Designing a Minibinder against a Clostridium Ferric Uptake Regulator

A surface that mixes nonpolar and charged side chains poses a double problem: a binder must cover the nonpolar groups while leaving the polar ones with either water or a new partner. The site studied here, on a Fur family ferric uptake regulator from Clostridium, was such a surface, with isoleucines, a leucine and a tyrosine lying among lysines and acidic residues.

Target sequence: MKKKTTDISNLSEKLISNGYKITKQRCEIIKAIYENSVHMNADEIYKKVKHKKIGLSTVYRNLMILETVGIIKRINAANTSYYELQSIGEIDIHAKCIRCNKIVDIKKEKLEENAKKLIKNIKQERGSIINSASIVLSVICEKCKSEIILNRNSNKGRDG

Starting sequence of the 76-residue minibinder: QSVYEYFFNRLAEIKREHPDIYDLYRDASFPLAGAIDDDLDDTAEGVEQFRRRSEAAMPRLRAEVEERRRAEEAAQ

Computed backbone of the complex, before any changes:
């Protein structure tokens, strides 16, 4: 499982300063998000924590709390919401396939570096405080690209 | 104090004082914190079990950081 260098060292401070306890259930939900892909929907998170007797309603309730305090962010896709850890100072960059609407993993290290330079230049020129930034890339994922190629190659024999 | 409270407090300390091992400590210790028996979670025994296991890994983590540094030097 590949994990970004996500800094989670301030999670207890974020919870406590917002009036929330560091409960085992909440931490198991955070761990499930941390240990898996950079994006999971609530059902996928539930499947990872149900062996700890954590119910689906508890998952949703804690996802709302974790988003509110800034530990995770919610990414709305056409059919569902996905969740991932909120990195301190990170610009939010995601790819979404325009054909299947799934979130696509991308190598974003250089893109993040260039986006940080853009944000720095905006702050210098305008004097505003930038709280967060989000970049969503519209792509065709490898699976959908392959289906397009296969459909072109098979058109001669297809029924309509 | 719960095991997870101890873990996150220790993690914050490691980030400040030993940032070179932060990633390795986090990845080695987060699963350990979740593995402590639920019956021990809010007990001194559970915290001590976690502390002992996580701190015993520290020499390996430091050796891995040094090995990584050496490999990076050789690649230059």
């Amino acid at each position: 499982m590949k994990k970004k260098t996500t800094d989670i060292s301030n999670l207890s401070e974020k919870l406590i300063s917002n009036g929330y306890k560091i409960t085992k259930q909440r931490c198991e939900i955070i761990k499930a998000i941390y240990e898996n892909s950079v994006h999971m929907n609530a059902d996928e998170i539930y499947k990872k924590v149900k062996h700890k007797k954590i119910g689906l309603s508890t998952v949703y309730r804690n996802l709302m709390i974790l988003e509110t305090v800034g530990i995770i962010k919610r990414i709305n896709a056409a059919n569902t919401s996905y969740y991932e850890l909120q990195s301190i100072g990170e610009i939010d960059i995601h790819a979404k396939c325009i054909r299947c609407n799934k979130i696509v993993d991308i190598k974003k290290e250089k893109l993040e570096e260039n986006a940080k330079k853009l944000i720095k230049n905006i702050k210098q020129e305008r004097g505003s405080i930038i709280n967060s930034a989000s970049i969503v890339l519209s792509v065709i994922c490898e699976k959908c690209k392959s289906e397009i190629i296969l459909n072109r190659n098979s058109n001669k024999g297809r029924d309509g | 104090q719960s095991v997870y409270e101890y873990f996150f407090n220790r993690l914050a300390e490691i980030k400040r004082e030993h940032p070179d091992i932060y990633d390795l400590y986090r990845d080695a210790s987060f699963p350990l914190a979740g593995a402590i028996d639920d019956d021990l979670d809010d007990t001194a025994e559970g915290v001590e079990q976690f502390r002992r296991r996580s701190e015993a890994a520290m020499p390996r983590l430091r050796a891995e950081v040094e090995e990584r540094r050496r490999a990076e030097e050789a690649a230059q």

All structures and effects on binding described here were computational predictions, and none was measured. Each design was made from, and compared with, the best one so far, called the baseline.

1. Arg26Val, in the binder's second helix, strengthened predicted binding. The arginine had lain against target Ile8 and Tyr34 and hydrogen-bonded to Tyr34 and the backbone of Thr6. Valine kept only the packing on Tyr34, so the contacts alone did not explain the gain. Removing a flexible positive side chain near a lysine-rich stretch of the target may have helped. This design became the baseline.

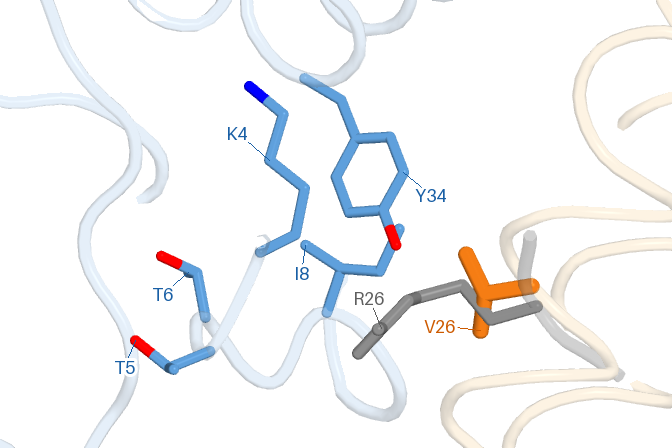
Arg26Val, with the old side chain in gray, the new one in orange, and target Lys4, Thr5, Thr6, Ile8 and Tyr34 in blue. Throughout, dashed lines are the polar contacts of just the one model drawn; only those that persist from model to model count as bonds in the text.

2. Val26Ile + Gly34Ser, both in the second helix, made predicted binding stronger again. Isoleucine reached target Ile8 as well as Tyr34. Serine kept glycine's backbone hydrogen bond to target Lys52, added another to Lys24, offered its hydroxyl to Glu28 and Lys52, and rested against Lys31. Either the fuller packing or the new polar links could have contributed, and both edits were carried into the new baseline.

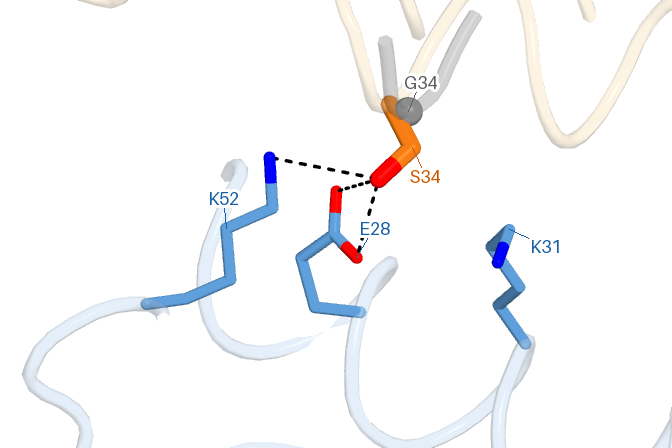
Gly34Ser beside target Glu28, Lys31 and Lys52.

3. With Phe8Tyr + Phe30Tyr, in the first and second helices respectively, predicted binding was weaker. Binder Tyr8 still met target Leu11 and also touched Cys27. Binder Phe30 had nestled among target Ile8, Ile30, Lys31 and Tyr34, and tyrosine lost the Ile30 contact. A hydroxyl is costly to bury without a partner, which may have counted against either ring. Neither edit was kept.

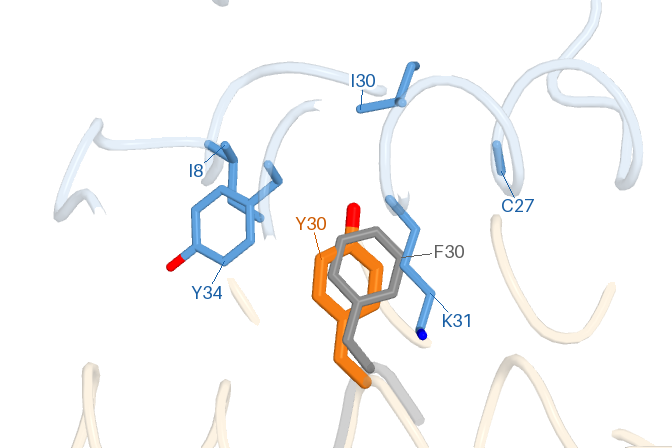
Phe30Tyr among target Ile8, Cys27, Ile30, Lys31 and Tyr34.

4. Tyr4His + Phe30Leu weakened predicted binding greatly. In the first helix, binder Tyr4 had covered target Lys24, Cys27 and Glu28 and hydrogen-bonded to Glu28, whereas histidine lost Glu28 altogether. Leucine at binder position 30 touched only target Lys31, giving up Ile8, Ile30 and Tyr34. Both smaller side chains apparently left the surface underfilled, though their effects could not be separated.

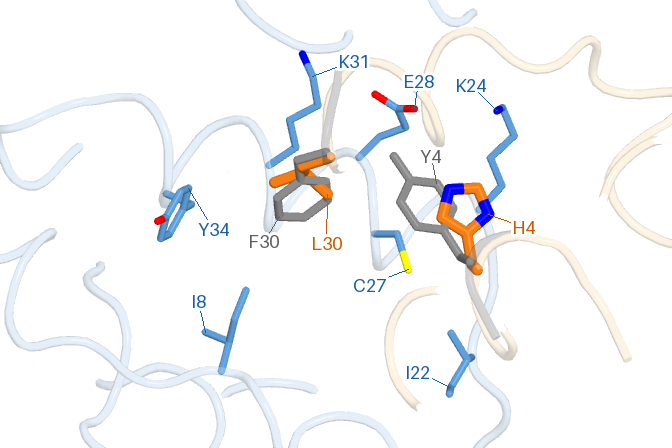
Tyr4His + Phe30Leu, with target residues including Ile8, Lys24, Cys27, Glu28, Lys31 and Tyr34.

5. Tyr22Ser, in the second helix, gave far weaker predicted binding, and the binder could no longer be placed reliably on the target. The tyrosine had packed against target Ser9 and hydrogen-bonded to Asp7 and the backbone of Ile8 and Ser9. Serine also carries a hydroxyl, but was probably too short to deliver it to this loop.

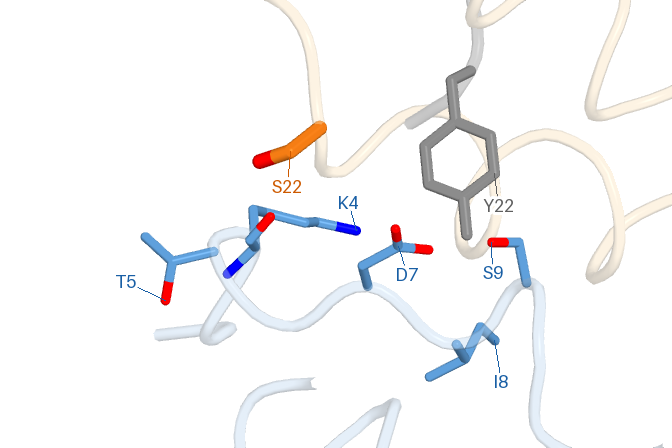
Tyr22Ser laid onto the baseline pose, near target Asp7, Ile8 and Ser9.

6. After Ile26Leu + Ala33Asn, in the second helix, predicted binding fell sharply. Leucine met target Ile8 and Tyr34 as isoleucine had. The alanine had only grazed target Lys24, and asparagine formed a hydrogen bond to Lys31. Elsewhere, however, binder Tyr4, Tyr22 and Asp27 lost contacts with target Glu28, Ser9 and Lys2, respectively. One or both edits may have shifted how the binder sat.

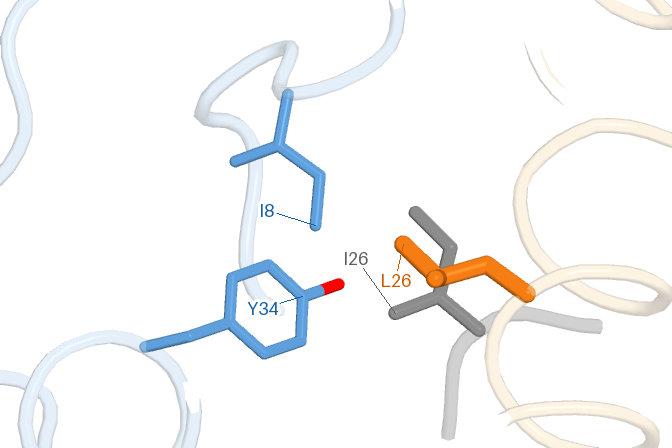
Ile26Leu against target Ile8 and Tyr34.

7. Asp23Asn + Asp37Ala left predicted binding about the same. Both aspartates had been marginal to the interface. Binder Asn23, in the second helix, hydrogen-bonded to target Thr5, and binder Ala37, in the following loop, leaned on target Lys24. Binder Asp38 gained a salt bridge to target Lys52 but approached the like-charged Glu28, and the binder's backbone lost hydrogen bonds to Lys24 and Lys52. Gains and losses seemingly cancelled, and the baseline stood.

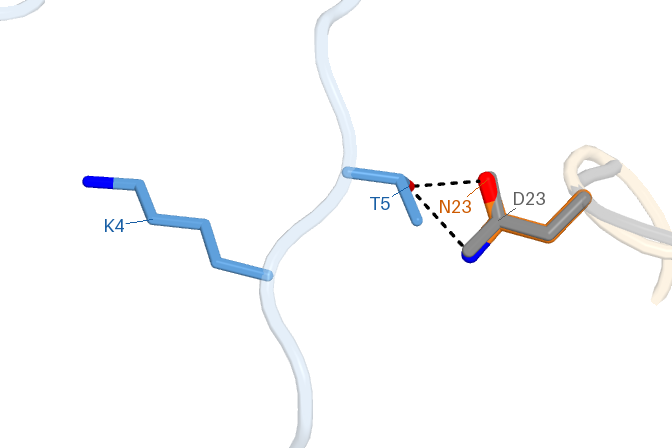
Asp23Asn near target Lys4 and Thr5.

8. Asp27Glu made no appreciable difference to predicted binding and was not adopted. From the second helix, the aspartate had formed salt bridges with target Lys2 and Lys4, while the longer glutamate found no lasting partner. Ion pairs near a chain end are often mobile and well solvated, which may explain why these seemed dispensable.

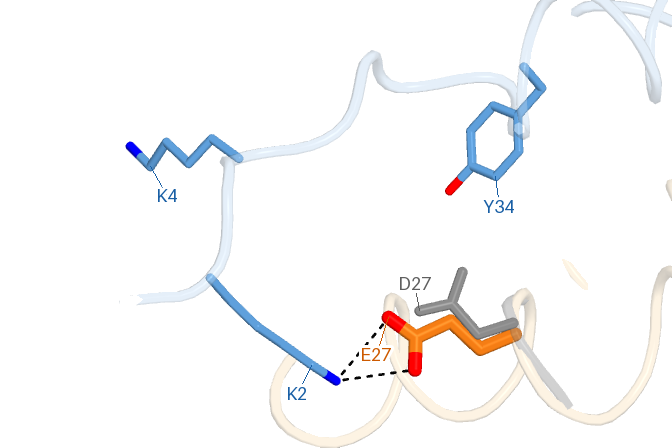
Asp27Glu with target Lys2, Lys4 and Tyr34.

9. Tyr4Lys caused a large drop in predicted binding, leaving no trustworthy model of the complex. Lysine could in principle have paired with target Glu28, as the tyrosine hydroxyl had. It lacked the flat ring that had covered target Lys24 and Cys27, however, and its charge may have been unwelcome beside Lys24.

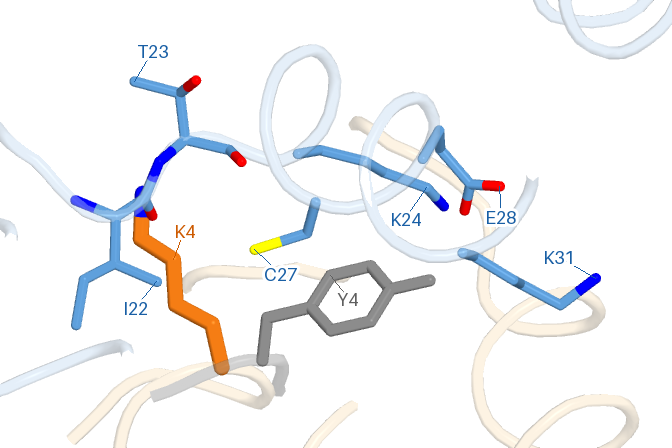
Tyr4Lys laid onto the baseline pose, near target Lys24, Cys27 and Glu28.

10. For Glu5Ile + Ser34Arg, predicted binding was far weaker, and the binder's position became uncertain. Binder Glu5, in the first helix, had rested on target Ile22, and binder Ser34 had linked target Lys24, Glu28 and Lys52. A long, positive arginine among those lysines was a plausible cause, but the isoleucine could not be excluded.

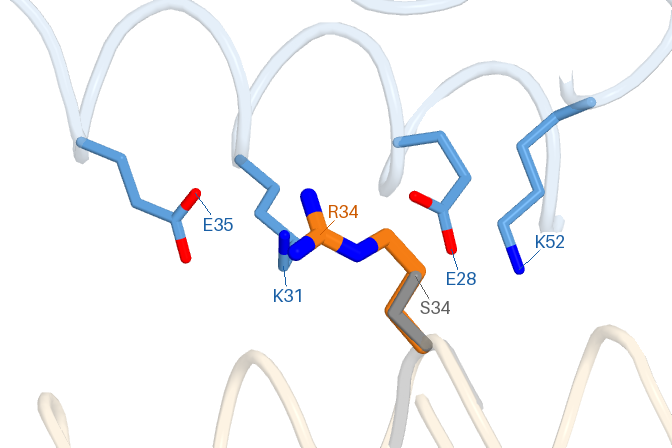
Ser34Arg laid onto the baseline pose, with target Glu28, Lys31, Glu35 and Lys52.

11. Pro31Gln + Ser34Tyr, both in the second helix, also left predicted binding much weaker. Glutamine lost the proline's contact with target Lys31. Tyrosine lay against target Lys52 but made none of serine's hydrogen bonds, and the backbone of binder Ile36 let go of target Lys24. New contacts elsewhere did not compensate. The bulky ring may have held this end of the helix away from the target.

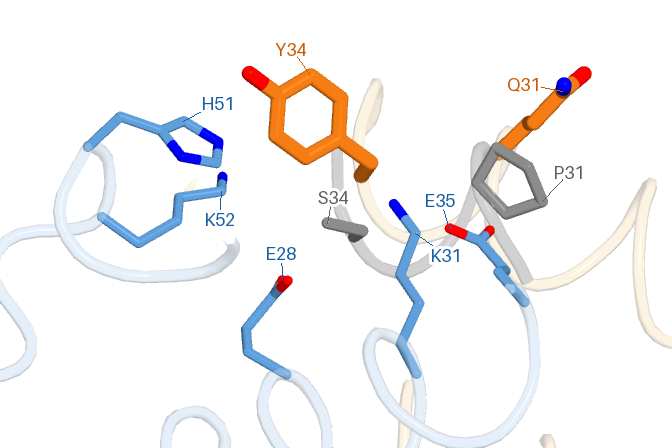
Pro31Gln + Ser34Tyr beside target Glu28, Lys31, Glu35, His51 and Lys52.

12. With Ala12Leu, in the first helix, predicted binding was essentially unchanged. Leucine packed against target Ser9, which alanine had only brushed, while binder Tyr22 lost its hydrogen bond to the backbone of target Ile8. A small polar residue presumably offered leucine little nonpolar surface to bury, and the edit was not kept.

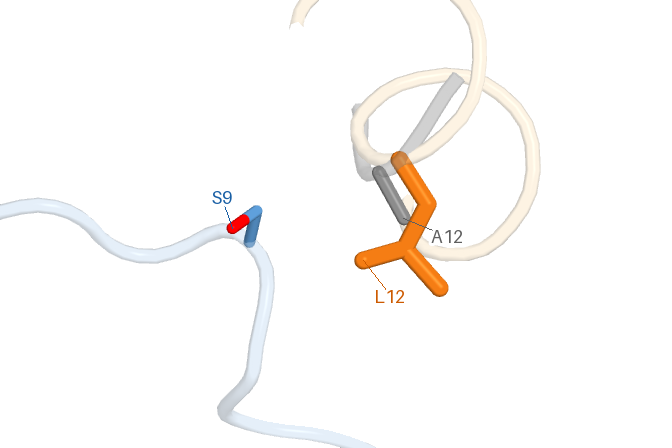
Ala12Leu next to target Ser9.

13. Tyr22His sharply weakened predicted binding, and no dependable bound arrangement emerged. Histidine is aromatic and can form hydrogen bonds, but has a shorter reach than tyrosine. Together with design 5, this suggested that the target loop from Asp7 to Ser9 called for the full length of the ring and its hydroxyl.

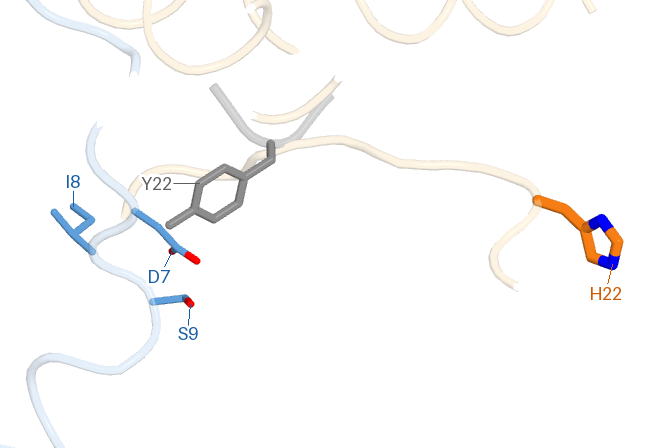
Tyr22His laid onto the baseline pose, with target Asp7, Ile8 and Ser9.

14. Asp27Trp + Pro31Ser produced much weaker predicted binding. Tryptophan exchanged the salt bridges to target Lys2 and Lys4 for packing on Tyr34 and Glu35, and serine scarcely reached the proline's partner, target Lys31. Binder Ser34 and Ile36 also lost their backbone hydrogen bonds to target Lys24. Since design 8 had shed the salt bridges harmlessly, tryptophan's bulk or the loss of proline's rigid shape seemed the likelier cause.

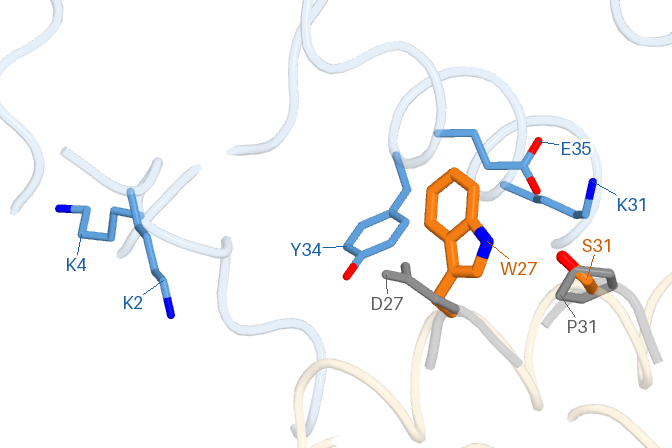
Asp27Trp + Pro31Ser with target Lys2, Lys4, Lys31, Tyr34 and Glu35.

15. Ala12Lys held predicted binding roughly level, so the baseline was retained. Unlike alanine, lysine lay along target Ser9 and formed a salt bridge with Glu13, although binder Asp27 lost its bridge to target Lys2. With both leucine and lysine tolerated but unrewarded, binder position 12 appeared to be peripheral.

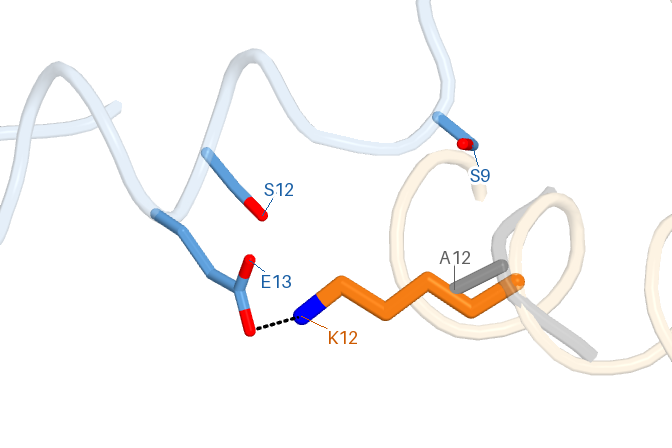
Ala12Lys near target Ser9, Ser12 and Glu13.

16. Tyr22Glu + Phe30His brought a steep fall in predicted binding, with no reliable placement of the binder. Glutamate removed the ring that had engaged the target loop and would have put a negative charge near target Asp7. Histidine would have set a smaller, polar ring against target Ile8 and Ile30. Losing binder Tyr22 had been enough for such a fall in designs 5 and 13, so little could be concluded about the histidine.

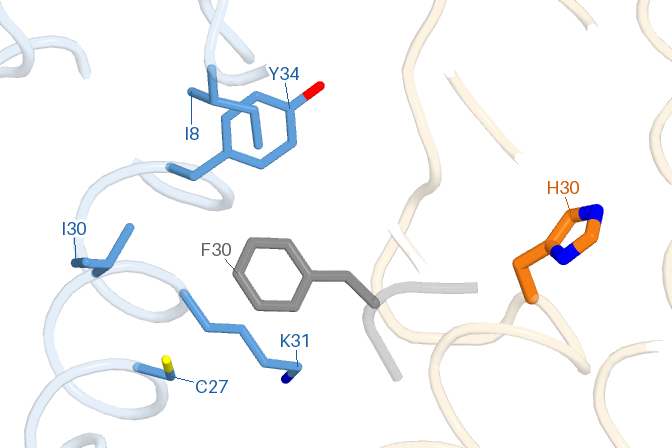
Phe30His laid onto the baseline pose, among target Ile8, Cys27, Ile30, Lys31 and Tyr34.

17. Ala33Leu made predicted binding far weaker. Alanine had been in glancing contact with target Lys24, and leucine merely skimmed Cys27. Meanwhile binder Tyr4 lost both its packing and its hydrogen bond with target Glu28, and binder Lys15 lost a salt bridge to target Asp7. Design 6 had also disturbed Tyr4, suggesting that a larger side chain at binder position 33 crowded the tyrosine out of place.

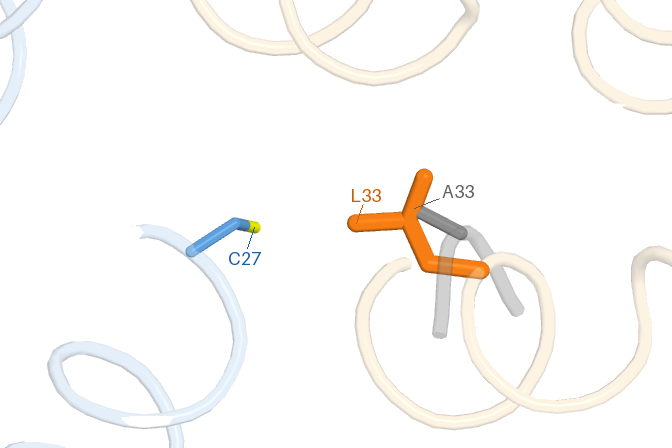
Ala33Leu beside target Cys27.

18. Ser34Gly, which restored the starting residue, weakened predicted binding and was not kept. Glycine retained the backbone hydrogen bond to target Lys52 but lost the one to Lys24, the hydroxyl's bonds to Glu28 and Lys52, and the contact with Lys31. Because binder Ile26 stayed in place, this comparison isolated a contribution from the serine, probably through that polar network.

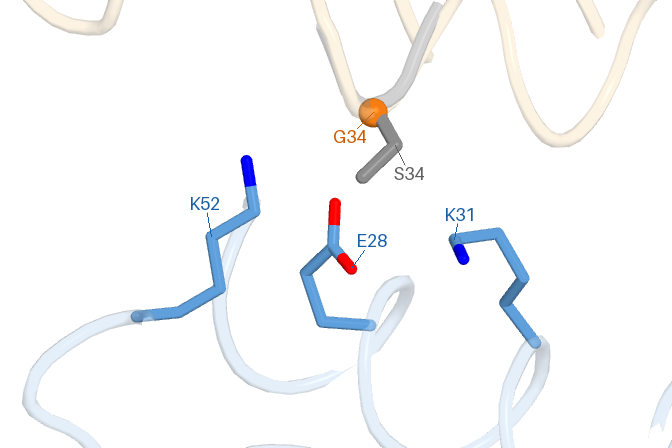
Ser34Gly with target Glu28, Lys31 and Lys52.

The best design overall was design 2, which differed from the start by Arg26Ile + Gly34Ser. Its predicted binding was stronger than that of the starting design, and its interface was modelled with confidence.

Final sequence: QSVYEYFFNRLAEIKREHPDIYDLYIDASFPLASAIDDDLDDTAEGVEQFRRRSEAAMPRLRAEVEERRRAEEAAQ

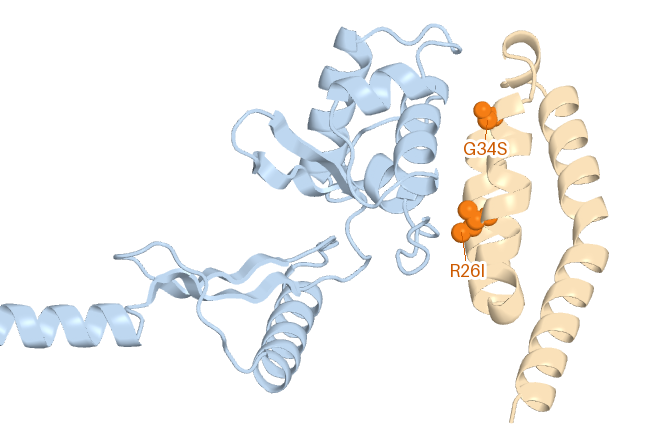
The whole final complex, with the target in pale blue, the binder in pale orange, and the side chains changed by Arg26Ile + Gly34Ser as orange spheres.

Taken together, the predictions favored an interface built on aromatic side chains. Binder Tyr22 engaged the target loop from Asp7 to Ser9, and binder Tyr4 covered target Lys24 and Cys27 while hydrogen-bonding to Glu28. Replacing either alone was very costly. Binder Phe30 filled the patch formed by target Ile8, Ile30, Lys31 and Tyr34, and phenylalanine appeared preferable there, although it was changed only alongside other residues. The same caution applied to keeping binder Phe8 and Pro31.

Around these rings, the predictions favored compact side chains: a beta-branched nonpolar residue at binder position 26, alanine at 33, and serine at 34 to link target Glu28 and Lys52. New contacts from binder positions 12, 23 and 37 brought no net benefit, and either acidic residue served at 27. The changes to avoid, on this computed evidence, were replacing either key tyrosine, shrinking the ring at position 30 or making it polar, and adding bulk at positions 33 and 34.